The starting design was a 121-residue nanobody directed against a bacterial Activator of Hsp90 ATPase homologue 1/2-like C-terminal domain-containing protein.

Target: MKISVEATILAPIEKVWRAYTTAEDIKQWNAASDDWHTTTAKVDLRVGGSFSSRMEAKNGSMGFDFAGTYTKIVENQLIEYSLGDRNVEVEFSKASEDSVTVRVTFDAESHYPIEQQQQGWQSILNNFKTFVETQ

Starting nanobody: ELQLVESGGGLVQAGGSLTVSCAASGFIFSDYPMGWSRQAPGKERELVAGIDTDGIGNHADTVKGRFTISRDNAKNTLYLQMNSLKPEDTAMYYCARIRPTVPYSSDNFYWGQGTQVTVSG

A model of the two together, with the target as the first chain:
């Protein structure tokens, strides 16, 4: 079962793409809430390349890796990647010269409520929007 | 069906110790990171300790050195040993199963029903 989240980001497509794909920028936006942060990020942006982000609770109570492998890349349009047996698709649709709609479609986990999964992915995407729009 | 059942809470004097535990069922316990959160009256929920699938535990700064998280994968049980308890540790304590592939706020974890710990004096 696939779930989608989206946001319209008021920025040129090249800025949106760079912010989504640059490790240093990913560190700034890749958390679902204020009580978490990304402490390191790595990106090898090519088909078969890997990415990873180290995500940690700010109070020191927990950390884990969010990591995967890129399976398709169309510059400024599409990124697909794998999280083991789950797939994620990120679509970049130019709405105007200064706005881009980003849609993230992912395979739902069967053990968790659908709404919680959607909320988490949407929160990360909303952080991305805020980051790009304040640069 | 996925269940997390906490037990071992109670009333304890400041400076005392208490162990709470969480019995897990309905999933492969050893495949998941686990954690403990707490919520005091009028406060937001706080994640106080997490433990990965290899048994490596981490603790929030406010409890580091006093609390120890552990797990027994053979018994599907998560533990929190709480020492040198303070009145500020009074809260409902919740067992959590952590999703390994997507980070969410603490509100997105799967939670048990909780066990009350009350520290007096």
């Amino acid at each position: 079962m696939k779930i989608s989240v989206e946001a319209t980001i008021l920025a040129p497509i090249e800025k949106v793409w760079r912010a989504y794909t640059t490790a240093e920028d990913i560190k700034q936006w890749n958390a679902a809430s204020d009580d978490w942060h990304t402490t390191t990020a790595k990106v090898d942006l090519r088909v078969g390349g890997s990415f990873s982000s180290r995500m940690e609770a700010k109070n020191g109570s927990m950390g884990f890796d969010f990591a995967g492998t890129y399976t398709k890349i169309v510059e400024n349009q599409l990124i697909e990647y794998s999280l083991g047996d789950r797939n994620v698709e990120v679509e970049f649709s130019k709405a105007s010269e200064d706005s881009v709609t980003v849609r993230v479609t992912f395979d739902a986990e069967s053990h968790y409520p659908i709404e919680q999964q959607q909320q988490g992915w949407q929160s990360i995407l909303n952080n991305f929007k805020t980051f790009v729009e304040t640069q | 069906e996925l269940q997390l059942v906490e037990s071992g809470g109670g009333l304890v004097q400041a400076g005392g110790s208490l162990t709470v535990s969480c019995a897990a069922s309905g999933f492969i316990f050893s495949d998941y990171p686990m954690g403990w959160s707490r919520q005091a009256p009028g406060k937001e929920r706080e994640l106080v300790a997490g433990i990965d699938t290899d048994g490596i535990g981490n603790h929030a700064d406010t409890v580091k050195g006093r609390f120890t998280i552990s797990r027994d994968n053979a018994k599907n049980t998560l533990y929190l040993q709480m020492n040198s308890l303070k009145p500020e540790d009074t809260a409902m304590y919740y067992c959590a199963r952590i999703r390994p592939t997507v980070p969410y706020s603490s509100d997105n974890f799967y939670w048990g029903q909780g066990t009350q710990v009350t520290v007096s004096g």

Residues are numbered sequentially along each chain, not by an antibody scheme, and belong to the nanobody unless assigned to the target. The framework and CDR2 held a target loop, with Leu47, Gly50 and Asp61 making backbone hydrogen bonds to target Asn59 or Ser61. CDR3 lay against target Met62, Glu109, Tyr112 and Trp121. All structures and effects were computed, not determined by experiment. Each mutant was built from, and compared with, the best design so far, called the incumbent.

## Mutant 1

His59Tyr/Val102Ile/Ser106Gly/Asn108Glu changed Val102, which rested on target Trp121, and three residues at the interface margin. For this variant, the predicted affinity declined. No reliable pose emerged, so contacts could not explain the loss.

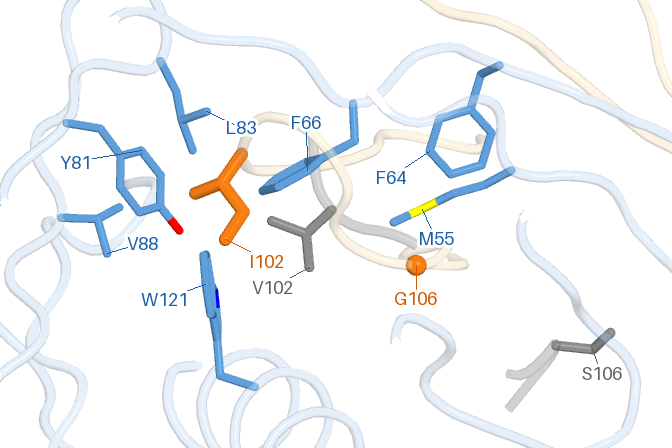
Val102Ile and Ser106Gly are laid onto the earlier pose near target Phe64, Phe66 and Trp121, with old side chains gray, new ones orange and target residues blue. The close-ups each come from a single predicted structure, whose polar contacts are dashed; some don't hold up in repeat predictions, and the text doesn't count them.

## Mutant 2

In Ile51Arg/Ile98Met/Arg99Lys/Tyr104Phe, Ile98 had contacted target Met62, and Arg99 target Glu109 and Tyr112; the other two were peripheral. This variant was about the same as the incumbent in modelled binding and was not kept. Met98 added target Phe64, and Phe104 reached target Met55 and Phe64, but Lys99 had no stable partner. Gains and losses may have cancelled.

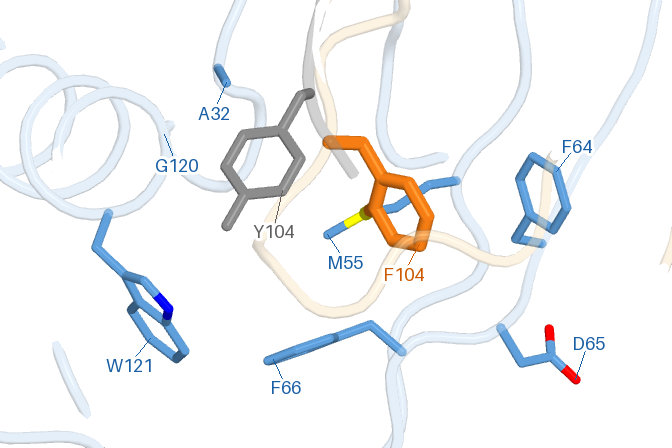
Tyr104Phe is shown with target Met55, Phe64 and Phe66.

## Mutant 3

Arg97Thr shortened a CDR3 side chain lying against target Tyr112. In short, the prediction was little change, and the incumbent stayed. Threonine still met that ring, suggesting that arginine's length and charge were dispensable for the contact.

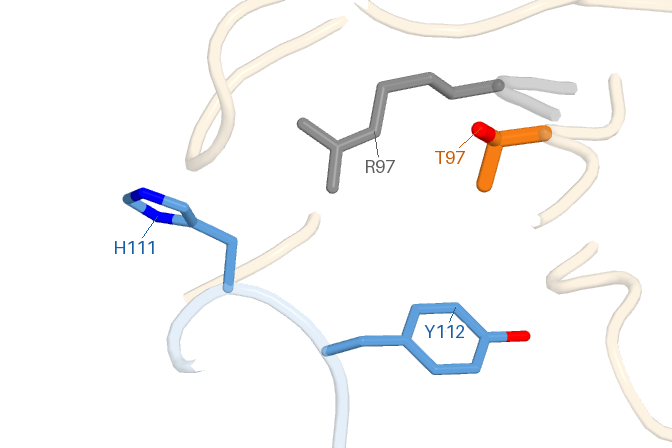
Arg97Thr is shown beside target His111 and Tyr112.

## Mutant 4

Asn108Gln lengthened a CDR3 amide that only grazed target Gln116 and Gly120. The substitution was expected to render the binder about equally potent and was set aside. Glutamine remained peripheral, which probably explained the indifference.

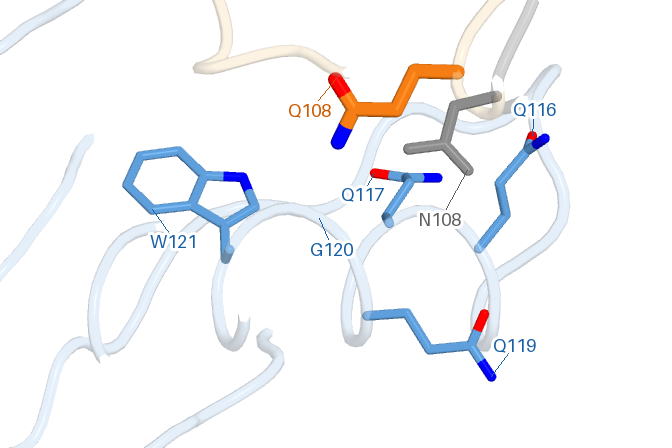
Asn108Gln is shown near target Gln116 and Gly120.

## Mutant 5

Val102Arg put a long, charged side chain where valine had touched target Trp121. The computed interaction roughly kept the strength of the incumbent, which remained in place. Arginine hydrogen-bonded to target Asn30 and Tyr81 and lay against target Phe66, Trp121 and Ile124. The cost of removing water from its charge may have offset these contacts.

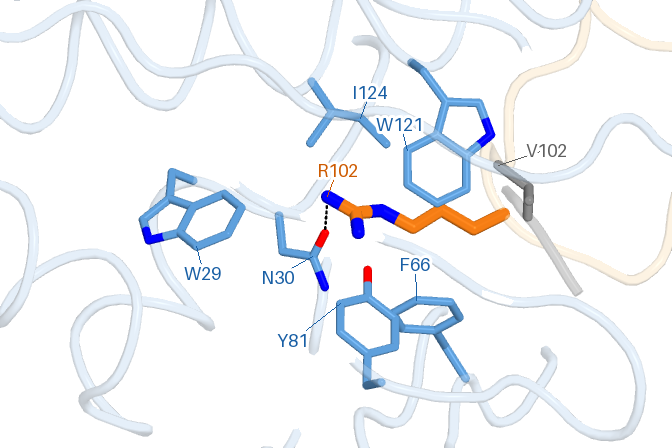
Val102Arg is shown among target Asn30, Phe66, Tyr81 and Trp121.

## Mutant 6

Arg97Lys/Arg99Asn/Tyr104Leu/Phe109Arg altered four CDR3 residues. Both arginines had contacted target Tyr112, Arg99 also met target Glu109, and the two aromatics only brushed target Trp36. The substitutions left the nanobody a stronger predicted binder, and it became the incumbent.

Lys97 and Asn99 each made a backbone hydrogen bond to target Tyr112, and Leu104 settled on target Phe64. Arg109 stayed marginal, and Val102 left target Trp121. CDR3 may have been better seated, although this mutant alone could not apportion credit.

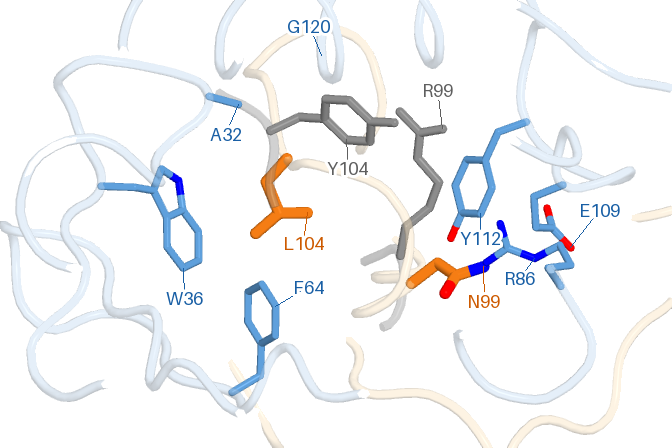
Tyr104Leu and Arg99Asn are shown with target Phe64, Glu109 and Tyr112.

## Mutant 7

Lys97Arg restored arginine where lysine had both packed against and formed a backbone hydrogen bond to target Tyr112. For this variant, the modelled affinity declined. Arginine touched target His111 and Tyr112, but bonded to the backbone of the former and lost the bond to the latter. Since charge was conserved, side-chain shape probably mattered. Lysine was retained.

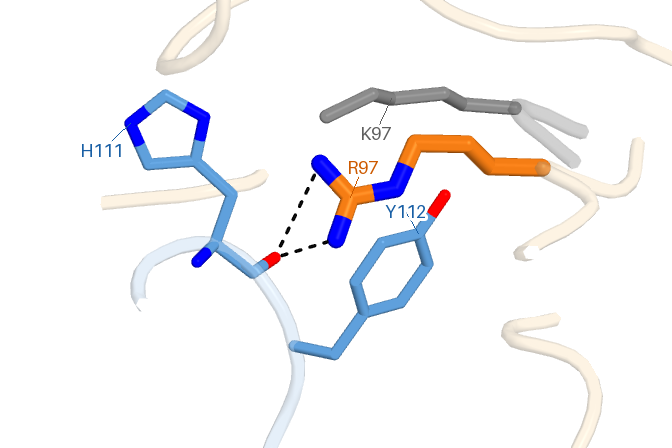
Lys97Arg is shown beside target His111 and Tyr112.

## Mutant 8

Gly26Leu/Gly50Ala/Asn58Arg/Leu104Tyr changed two peripheral residues along with Gly50, whose backbone paired with target Ser61, and Leu104, which lay on target Phe64. This variant was predicted to be a far weaker binder than the incumbent. It could not be placed confidently on the target, so the cause remained unresolved.

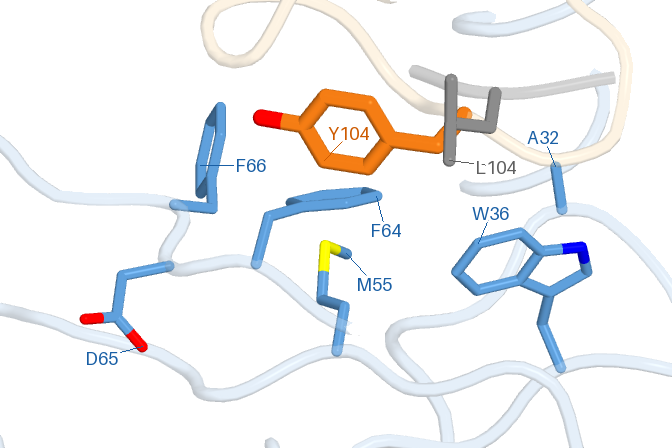
Leu104Tyr is shown with target Trp36, Met55 and Phe64.

## Mutant 9

Leu104Trp enlarged the CDR3 side chain resting on target Phe64. The prediction, in short, was worse binding. Tryptophan reached target Ala32, Trp36, Met55, Phe66 and Ile124, but Leu47, Pro100 and Thr101 lost their respective contacts with target Trp36, Phe64 and Leu83. The bulky ring may have gained its contacts at its neighbours' expense.

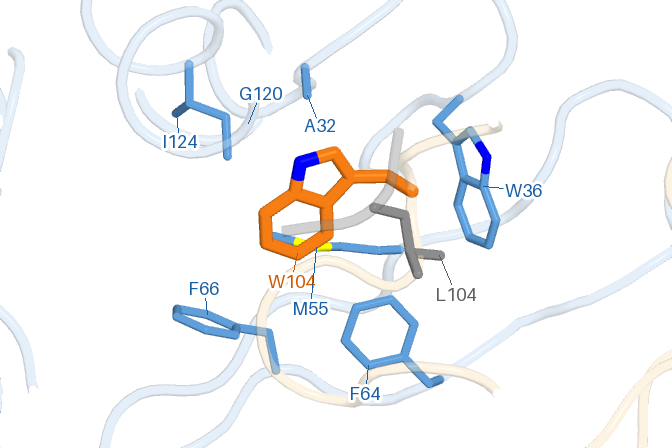
Leu104Trp is shown among target Ala32, Trp36, Met55, Phe66 and Ile124.

## Mutant 10

Pro103Tyr replaced a CDR3 proline nestled against a target helix at Gly120, Trp121 and Ile124. The substitution was expected to render the binder less potent than the incumbent. Tyrosine exchanged target Gly120 for target Met55 and Phe66, while Asn99 lost its bond to target Tyr112 and Thr101 left target Leu83. Proline's compact, rigid ring probably helped shape the loop.

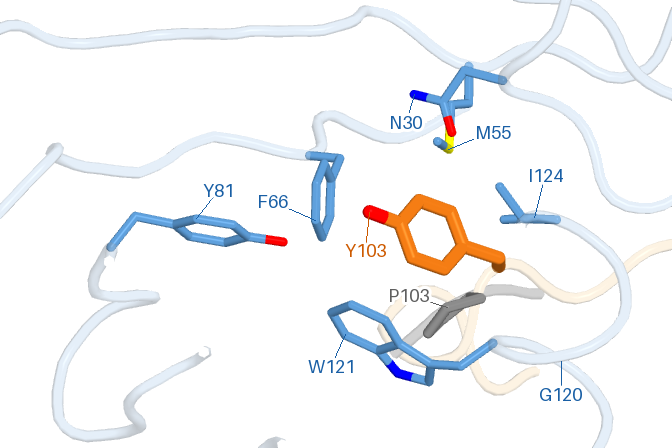
Pro103Tyr is shown with target Met55, Phe66, Trp121 and Ile124.

## Mutant 11

Asn99Asp introduced a negative charge at a CDR3 residue that lay on target Tyr112 and made a backbone hydrogen bond to it. The computed interaction gained strength, and this mutant became the incumbent. Aspartate kept the packing but lost the bond and sat near the like-charged target Glu109. These contacts did not explain the improvement.

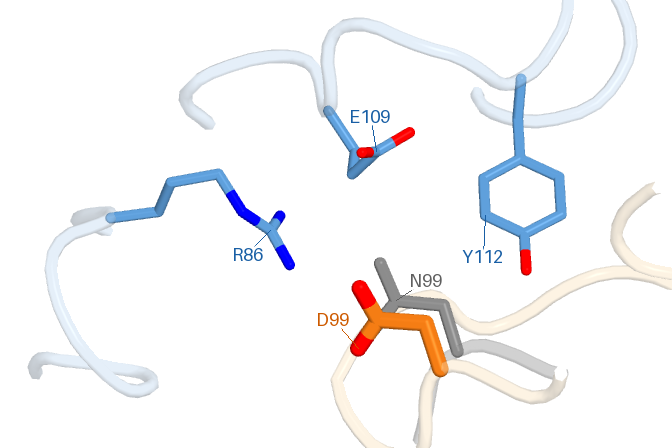
Asn99Asp is shown with target Arg86, Glu109 and Tyr112.

## Mutant 12

Thr101Leu removed a CDR3 threonine that touched target Leu83 and hydrogen-bonded to target Arg86. It left the nanobody a weaker predicted binder. The pose shifted, with leucine moving to target Trp121; Tyr32 gained bonds to target Glu109 and His111, while Pro33 and Leu47 left target Met62. The small, polar threonine may have held the loop in register.

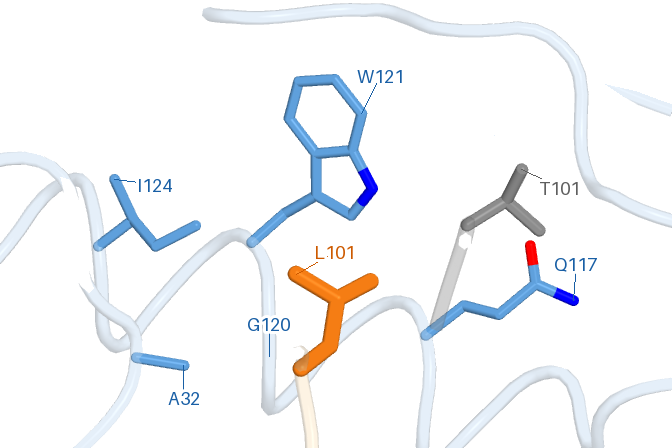
Thr101Leu is shown near target Gly120, Trp121 and Ile124, with the old binder laid onto the new pose.

## Mutant 13

In Ile51Glu/Ile98Val/Asp99Asn/Arg109Lys, Ile98 had contacted target Met62 and Phe64, Asp99 lay on target Tyr112, and the others were marginal. For this variant, the predicted affinity declined sharply. Val98 and Asn99 kept that packing and Lys109 gained a backbone bond to target Tyr112, while Leu104 changed partners. Reversing the favorable Asn99Asp substitution plausibly contributed, but the four effects could not be separated.

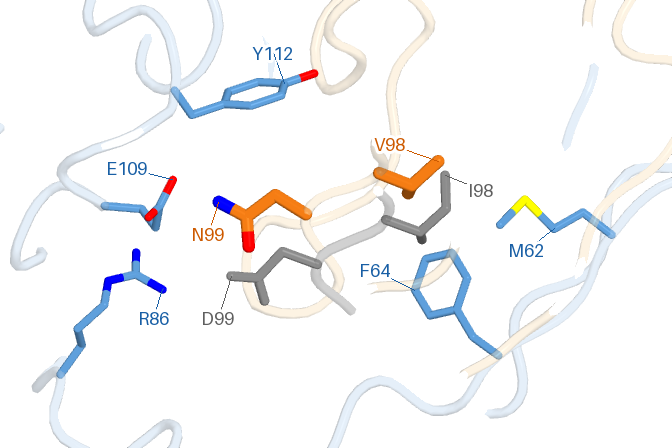
Ile98Val and Asp99Asn are shown with target Met62, Phe64, Glu109 and Tyr112.

## Mutant 14

Arg109Phe restored the original CDR3 residue where arginine only skimmed target Phe64 and Tyr112. This variant was modelled as a stronger binder than the incumbent and replaced it. Phenylalanine lay against target Trp36 and Met62, and Leu104 also reached target Trp36, although Leu47 lost its hold on target Ser61. An aromatic ring probably suited this nonpolar patch better than a charged group.

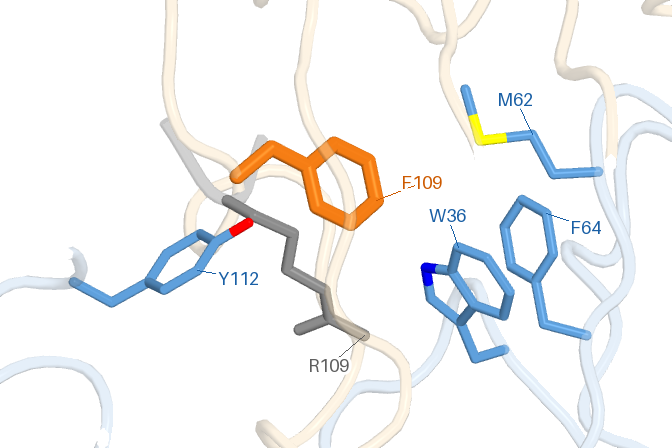
Arg109Phe is shown with target Trp36, Met62 and Phe64.

## Mutant 15

In Gly50Gln/His59Thr/Lys97Trp/Asp107His, Gly50 had paired with the backbone of target Ser61, Lys97 had bonded to target His111 and Tyr112, and the others made scant contact. In short, the prediction was much worse binding. Gln50 kept the pairing and added contacts with target Met62 and Gly63. Trp97 packed broadly but lost the bond to target His111, and Pro103 left target Gly120. Added bulk may have strained the fit, though no single substitution could be blamed.

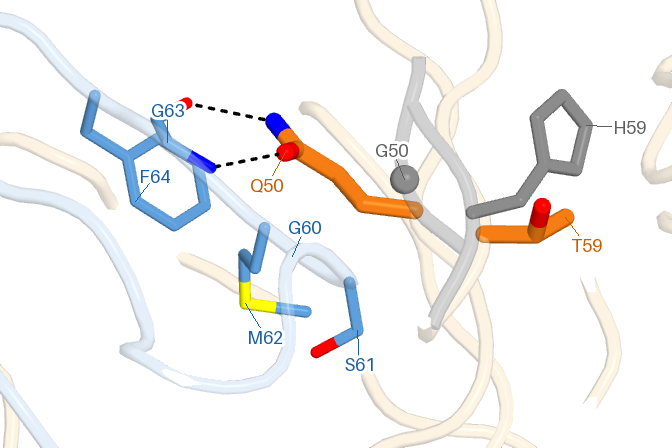
Gly50Gln and His59Thr are shown with target Ser61, Met62 and Gly63.

## The resulting design

The best design was mutant 14, which differed from the start by Arg97Lys/Arg99Asp/Tyr104Leu. It was predicted to bind far better than the start, with a confidently modelled interface.

Final nanobody: ELQLVESGGGLVQAGGSLTVSCAASGFIFSDYPMGWSRQAPGKERELVAGIDTDGIGNHADTVKGRFTISRDNAKNTLYLQMNSLKPEDTAMYYCAKIDPTVPLSSDNFYWGQGTQVTVSG

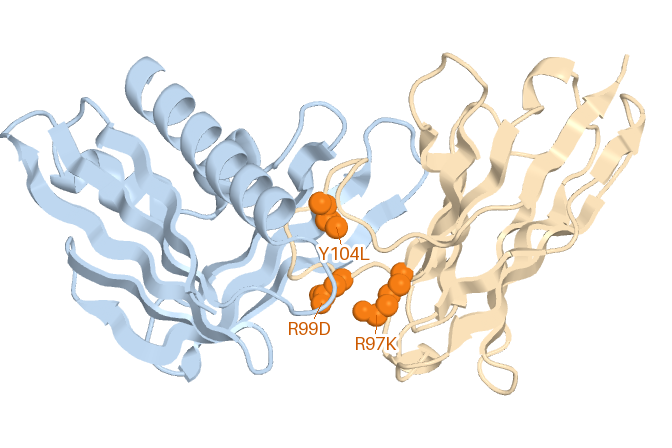
The final complex is shown with the target pale blue, the binder pale orange and side chains differing from the start as orange spheres.

The predictions favored a binder that held the target loop at Asn59 and Ser61 through the backbones of its own Leu47, Gly50 and Asp61, while CDR3 covered the adjoining nonpolar surface. There, Ile98, a moderately sized Leu104 and an aromatic Phe109 together met target Trp36, Met55, Met62 and Phe64. Compact Pro103 suited the target helix, and polar Thr101 suited target Arg86. Beside target Tyr112, lysine was preferred to arginine at binder position 97, and aspartate to asparagine at 99.

The predictions disfavored tryptophan at binder position 104, tyrosine at 103, leucine at 101 and arginine at 109. Both mutants that replaced Gly50 fared far worse, although neither isolated it. Extra contacts alone were a poor guide: the favored side chains generally fitted this surface without bulk that displaced the rest of CDR3.